# Nanobody substitutions against a Bacteroidota RNA-binding protein

The target was an RNA-binding protein from Bacteroidota, or possibly one domain of it.

Target sequence: MRFQDERSIKDLINQLVDQNKLKPKLLEAQLIADWTRIVGEPIAKYTEKIQVHKGQLILHISSPALRNELSFQRKALADLINKELNCDFIEDVLVK

Starting nanobody (VHH): QVQLQESGGGLVQTGGSLRLSCKASGRTSSLAVMAWSRQAPGKQREFVASIRLRSGDTYYSGSVKGRFTVSRDNAKETVYLQMNDLKPEDSAVYYCAATRVFASPDRIEWYGYWGRGTQVTVSS

This is the structural model for those sequences.
Amino acid sequence: MRFQDERSIKDLINQLVDQNKLKPKLLEAQLIADWTRIVGEPIAKYTEKIQVHKGQLILHISSPALRNELSFQRKALADLINKELNCDFIEDVLVK
Amino acid sequence: QVQLQESGGGLVQTGGSLRLSCKASGRTSSLAVMAWSRQAPGKQREFVASIRLRSGDTYYSGSVKGRFTVSRDNAKETVYLQMNDLKPEDSAVYYCAATRVFASPDRIEWYGYWGRGTQVTVSS
């Protein structure tokens, strides 16, 4: 329960996820939990839904202006997310 | 989280120069763009200048182009705004902003991190 053991606990969880083949669902949950930290509050405010299907990130964005901005930055956004999760999870992005 | 701290504001005569600094701290490794904006009393906050941290590419509003220069020192996690040929209409609170998500340079509404601001006053 000590803070200094957080990394080793994370490593153990990752091993259990791999054994049970739950990694995509847990990574999706981690992305949702970290979303505001990763993209910032203004972008997160207009993000209605986040889904991941076989490496495709589907973002439901309620602002037409923000949808347009994000659609030009799909690769950069995938790279940012993968860097923040330290995992090659996202292969491409659809902005709806 | 990311914290941004502006410094370098003050009082200067028309035609003078000032250099603003913005130091980023915290989880800074994936910041993509840092920018300067300003807000004068009774006016909306407006974009001034931005710099893409990885490439060094810069963008300026028309009102400051040719007079202001934005630059970066990635080792110090700091960006600067060199303001030359200052005019009374440049008087404002200057804010540093940052984002992890690259966007059009002047769309500061999508930036998630903001400093507290530093006052610049240009006298006649």

The site was largely helical. One stretch ran from target Arg37 to Tyr46 and another from Ser63 to Glu84, together presenting nonpolar side chains such as Ile43, Leu66 and Leu80 and charged ones such as Glu69 and Lys83. Both chains were numbered sequentially, without an antibody numbering scheme.

All structures and effects on binding were computed by structure prediction rather than measured. Each substitution was made in the nanobody, on the best design so far, and compared with that design.

## Contacts from CDR3 and CDR1

Trial 1 introduced G112L in CDR3, which was predicted to weaken binding greatly. Gly112 had only grazed target Gly40 and Pro42, and with leucine the complex could not be modelled reliably. There may have been no room for a side chain, or the loop may have needed glycine's backbone freedom.

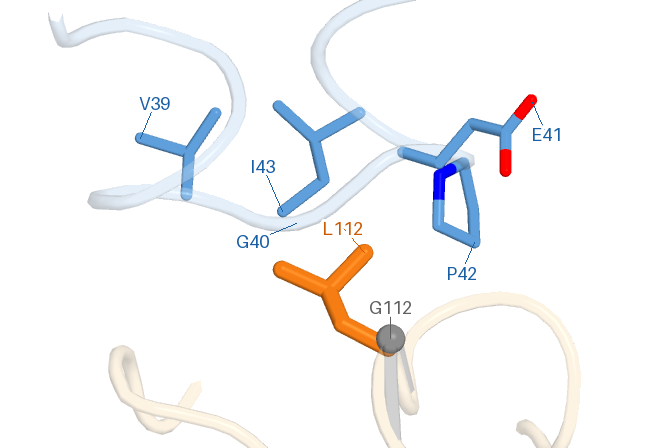
G112L overlaid on the earlier design's pose near target Gly40 and Pro42, with the old side chain gray, the new one orange and target residues blue. These views use one predicted model apiece and draw its polar contacts as dashes; a bond that most other predictions lack is treated as absent in the text.

In trial 2, R100N in CDR3 came out ahead in the prediction and was carried forward. Arg100 had formed a salt bridge with target Glu84, packed against Ile38 and Leu80, and hydrogen-bonded to the backbone of Arg37, but it also lay near Arg37's positive charge. Asn100 kept the Leu80 contact and hydrogen-bonded to the Ile38 backbone instead. Relief from repulsion plausibly outweighed the loss of the salt bridge and of packing between binder Ser30 and target Lys83.

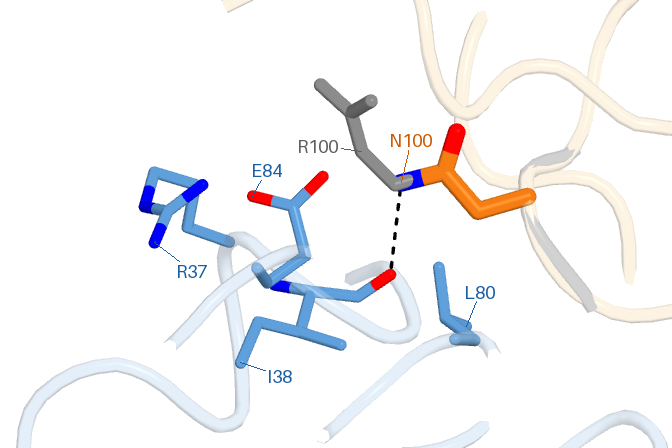
R100N with target Arg37, Ile38, Leu80 and Glu84.

S30R in CDR1, trial 3, was expected to reduce affinity sharply. Ser30 had hydrogen-bonded to target Glu84. Arg30 formed a salt bridge there, packed against target Leu80, Lys83 and Glu84, and hydrogen-bonded to the Lys83 backbone, while binder Ser29 lost its own bond to Lys83. These mostly favorable-looking changes did not explain the result.

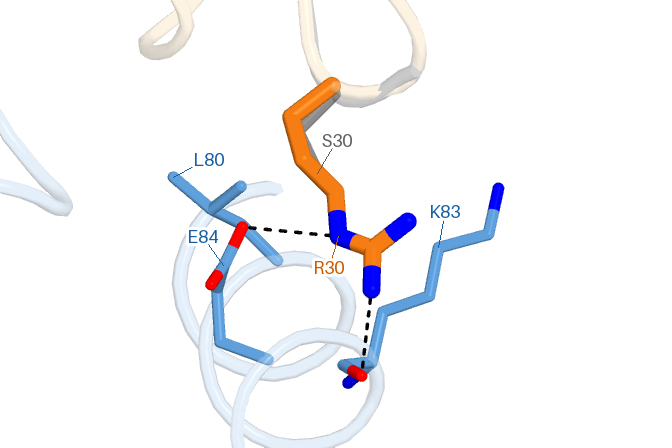
S30R with target Leu80, Lys83 and Glu84.

With W110L in trial 4, the nanobody was far less likely to bind, by the model. Trp110 of CDR3 had rested against target Pro42, Tyr46 and Leu66, whereas the leucine variant had no dependable pose. Leucine, though hydrophobic, was probably too small to cover this patch.

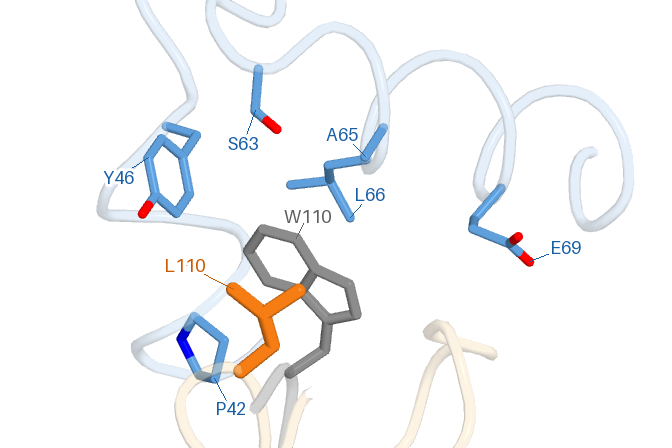
W110L with target Pro42, Tyr46 and Leu66.

Trial 5 tested S29V in CDR1, and it fell far behind in the prediction. The backbone hydrogen bond to target Lys83 survived, although binder Arg54 now approached that lysine's like charge. So small a change accounted poorly for the drop; valine, branched next to the backbone, may have strained the loop.

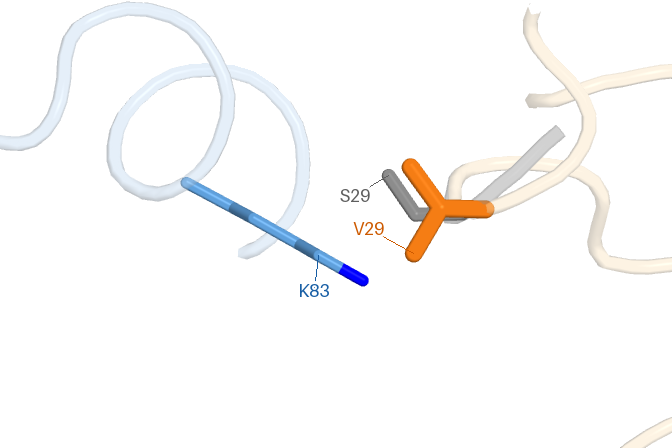
S29V beside target Lys83.

G112S, in trial 6, was predicted to weaken binding severely. Like glycine, serine merely brushed target Gly40 and Pro42, and it added only a faint contact with Val39. With leucine also disfavored, the position appeared to need glycine's minimal size or flexibility.

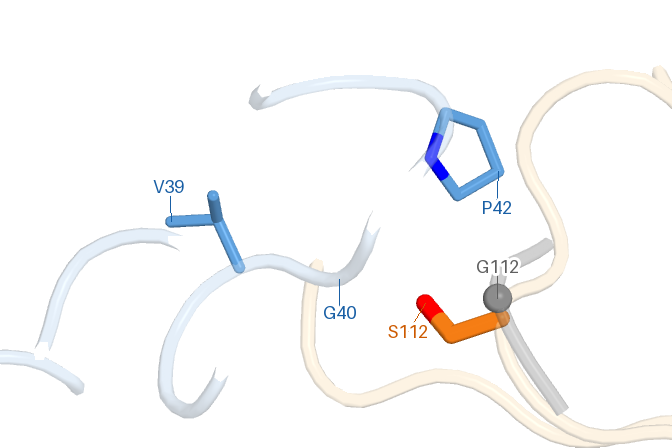
G112S with target Val39, Gly40 and Pro42.

In trial 7, S29G left predicted binding essentially unchanged, and serine was retained. Glycine made the same backbone hydrogen bond to target Lys83, suggesting that the serine side chain contributed little.

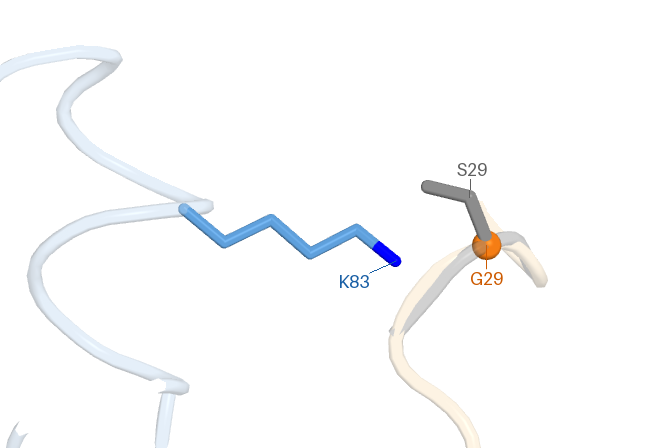
S29G beside target Lys83.

## CDR3 against the helices

Trial 8, S104K, was expected to lower affinity greatly. Ser104 had hydrogen-bonded to target Glu69 through both backbone and side chain. Lysine might have complemented the glutamate's charge, yet no reliable complex emerged, perhaps because its long side chain did not fit where the backbone lay so close.

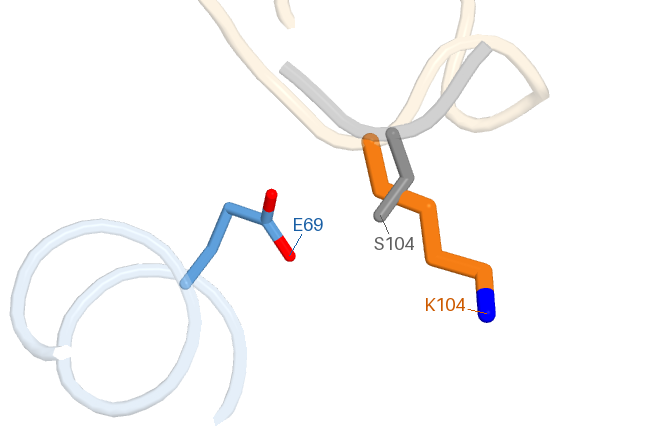
S104K beside target Glu69.

F102P was predicted to strengthen binding in trial 9 and joined R100N in the best design so far. Phe102 had packed against target Gln73 and Ala76, while proline packed only against Ala76. The contacts offered no clear reason for the gain, though the bulky ring may have sat awkwardly on this helix.

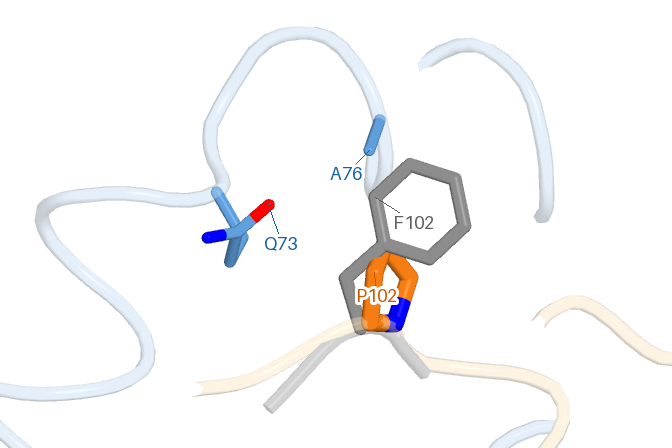
F102P with target Gln73 and Ala76.

The T99I variant of trial 10 was much less likely to bind, according to the model. Thr99 had made no consistent contact with the target, yet isoleucine left the pose uncertain. The effect was presumably indirect, with the larger, nonpolar side chain disturbing the base of CDR3.

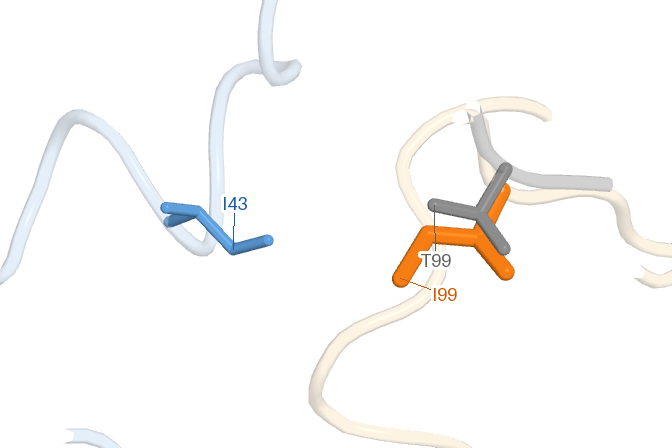
T99I with target Ile43.

In trial 11, W110Y came out behind in the prediction. Tyrosine still packed against target Ile43 and Leu66 but lost tryptophan's contacts with Pro42 and Tyr46. Elsewhere, binder Arg27 and Pro102 stopped packing against target Arg37 and Ala76, respectively, and binder Ser104 traded its backbone bond to target Glu69 for packing. A single ring seemed to replace the indole only in part.

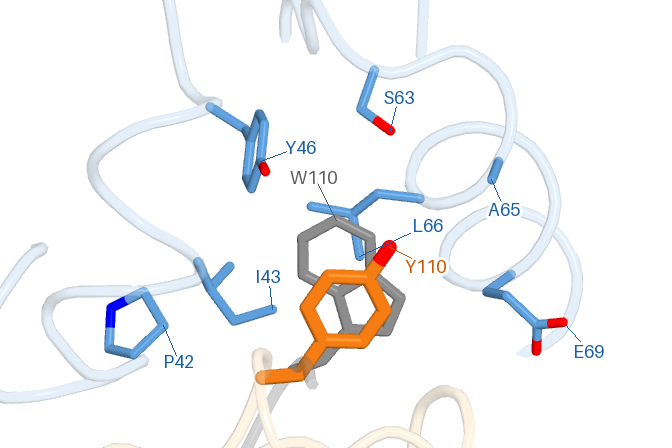
W110Y with target Pro42, Ile43, Tyr46 and Leu66.

V101I, trial 12, reduced the expected affinity. Val101 had nestled among target Val39, Ile43 and Leu77, but isoleucine packed only against Val39. One extra carbon apparently kept the side chain from seating in this hydrophobic pocket.

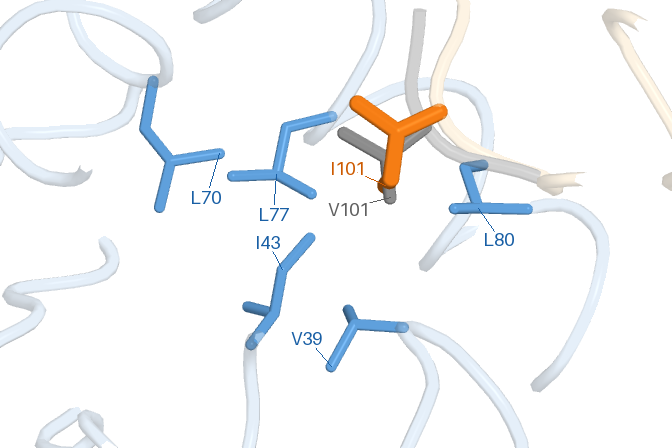
V101I with target Val39, Ile43, Leu70, Leu77 and Leu80.

## Around target Glu69 and Tyr46

Trial 13 brought in A103L, which was expected to enhance affinity and was kept alongside R100N and F102P. Ala103 had scarcely reached target Glu69 and Gln73, whereas leucine packed against Glu69, probably along the nonpolar part of its side chain. This seemed to outweigh the loss of packing between binder Trp110 and target Ile43.

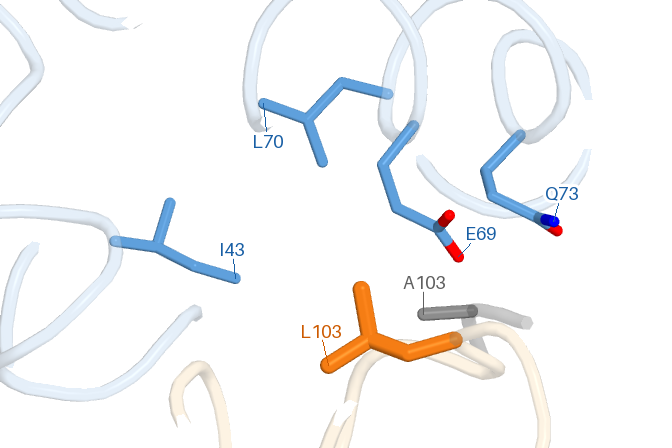
A103L with target Ile43, Glu69, Leu70 and Gln73.

S104A made no appreciable difference to the prediction in trial 14 and was not adopted. Alanine lost the side-chain hydrogen bond to target Glu69 but kept the backbone one. Binder Val101 also gained packing on target Gln73, and binder Arg54 moved away from target Lys83. Small size therefore seemed to matter more at this position than the hydroxyl.

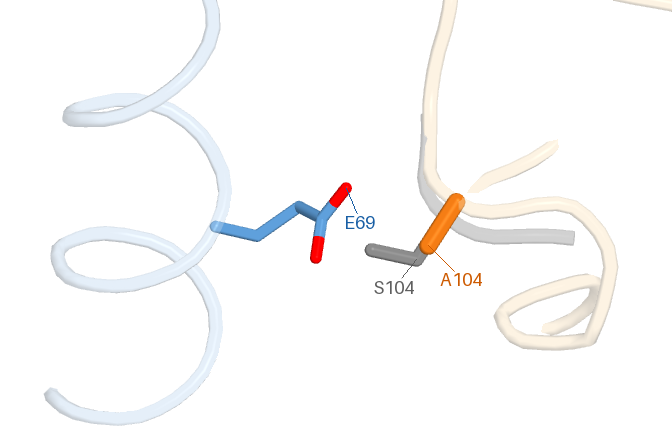
S104A beside target Glu69.

In trial 15, W110E was predicted to weaken binding drastically. Tryptophan's packing against target Pro42, Tyr46 and Leu66 was replaced by no well-defined pose. A short, charged side chain was probably a poor match for this broad, largely nonpolar surface.

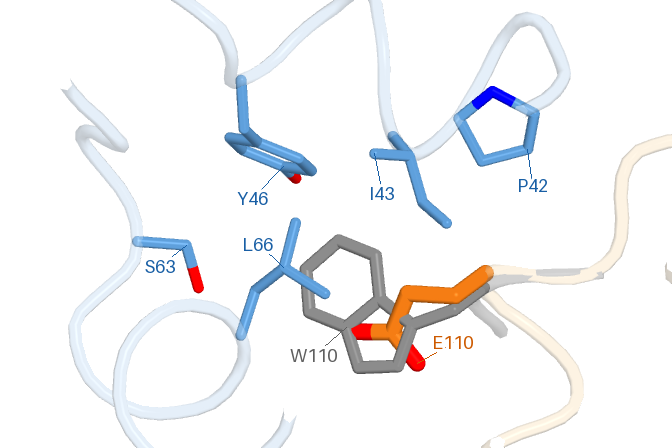
W110E with target Pro42, Ile43, Tyr46 and Leu66.

L103N, trial 16, ranked far behind in the prediction. Leu103 had packed against target Glu69, and with asparagine the model could not place the nanobody with confidence. Because the two side chains are similar in size, polarity was the likelier cause.

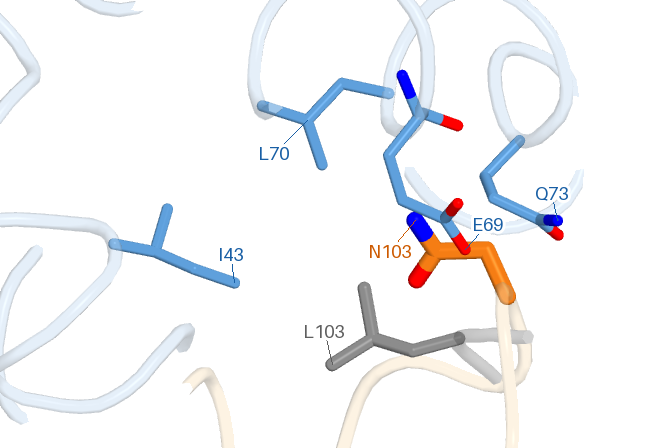
L103N overlaid on the earlier design's pose, with target Ile43, Glu69, Leu70 and Gln73.

## From target Gln73 to Lys83

With S29N in trial 17, the nanobody was about as likely to bind as before, by the model, and serine stayed. The backbone hydrogen bond to target Lys83 again persisted. Serine, glycine and asparagine all readily adopt turn conformations that valine disfavors, which could explain the pattern at this position.

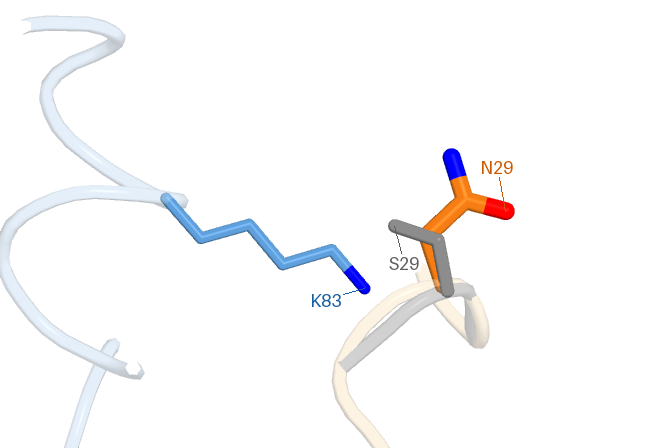
S29N beside target Lys83.

Trial 18, P102L, came out level in the prediction, so proline remained. In this background Pro102 made a backbone hydrogen bond to target Gln73 and packed against Ala76. Leucine lost that bond but packed against both residues, while binder Arg107 gained packing and a salt bridge with target Glu69. These changes may have balanced out, and proline's rigidity did not appear essential.

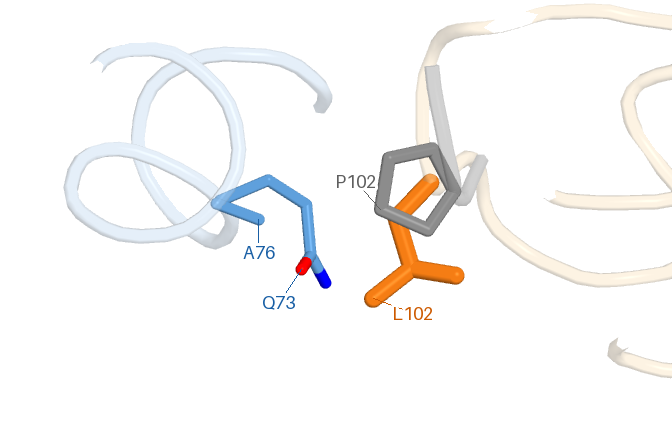
P102L with target Gln73 and Ala76.

## The whole complex

The best design overall carried R100N, F102P and A103L, all in CDR3. It was predicted to bind far better than the starting nanobody, with a confidently modelled interface.

Final sequence: QVQLQESGGGLVQTGGSLRLSCKASGRTSSLAVMAWSRQAPGKQREFVASIRLRSGDTYYSGSVKGRFTVSRDNAKETVYLQMNDLKPEDSAVYYCAATNVPLSPDRIEWYGYWGRGTQVTVSS

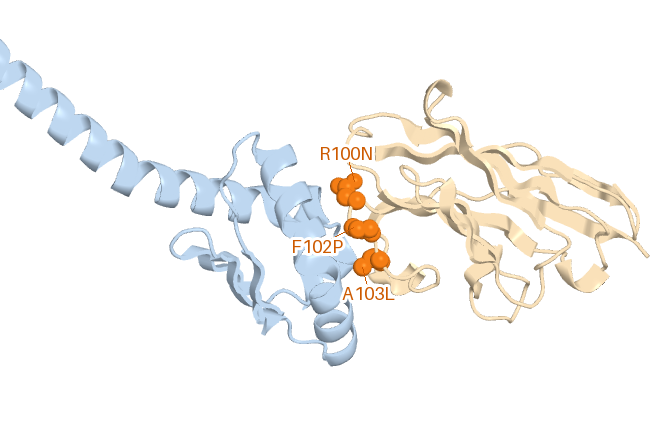
The whole final complex, with the target pale blue, the binder pale orange and side chains that differ from the start as orange spheres.

## What the predictions favor at this site

The predictions favored an interface built on closely fitted CDR3 side chains. Binder position 110 preferred tryptophan across target Pro42, Tyr46 and Leu66, and position 101 preferred valine among target Val39, Ile43 and Leu77. Position 103 did best with nonpolar leucine against target Glu69, while 102 took proline or leucine against target Ala76. At 100, neutral asparagine was favored over arginine near target Arg37.

Other binder positions appeared to depend on size or loop shape. The model preferred glycine at 112 and threonine at 99, accepted serine or alanine at 104, and allowed serine, glycine or asparagine at 29, whose backbone bonded to target Lys83. It favored serine over arginine at 30, facing target Glu84.

The changes to avoid, by these predictions, were shrinking Trp110, making position 103 polar, placing valine at 29, and enlarging residues 99, 101 or 112. Long cationic side chains at 30 and 104 were also strongly disfavored, despite the target glutamates beside them.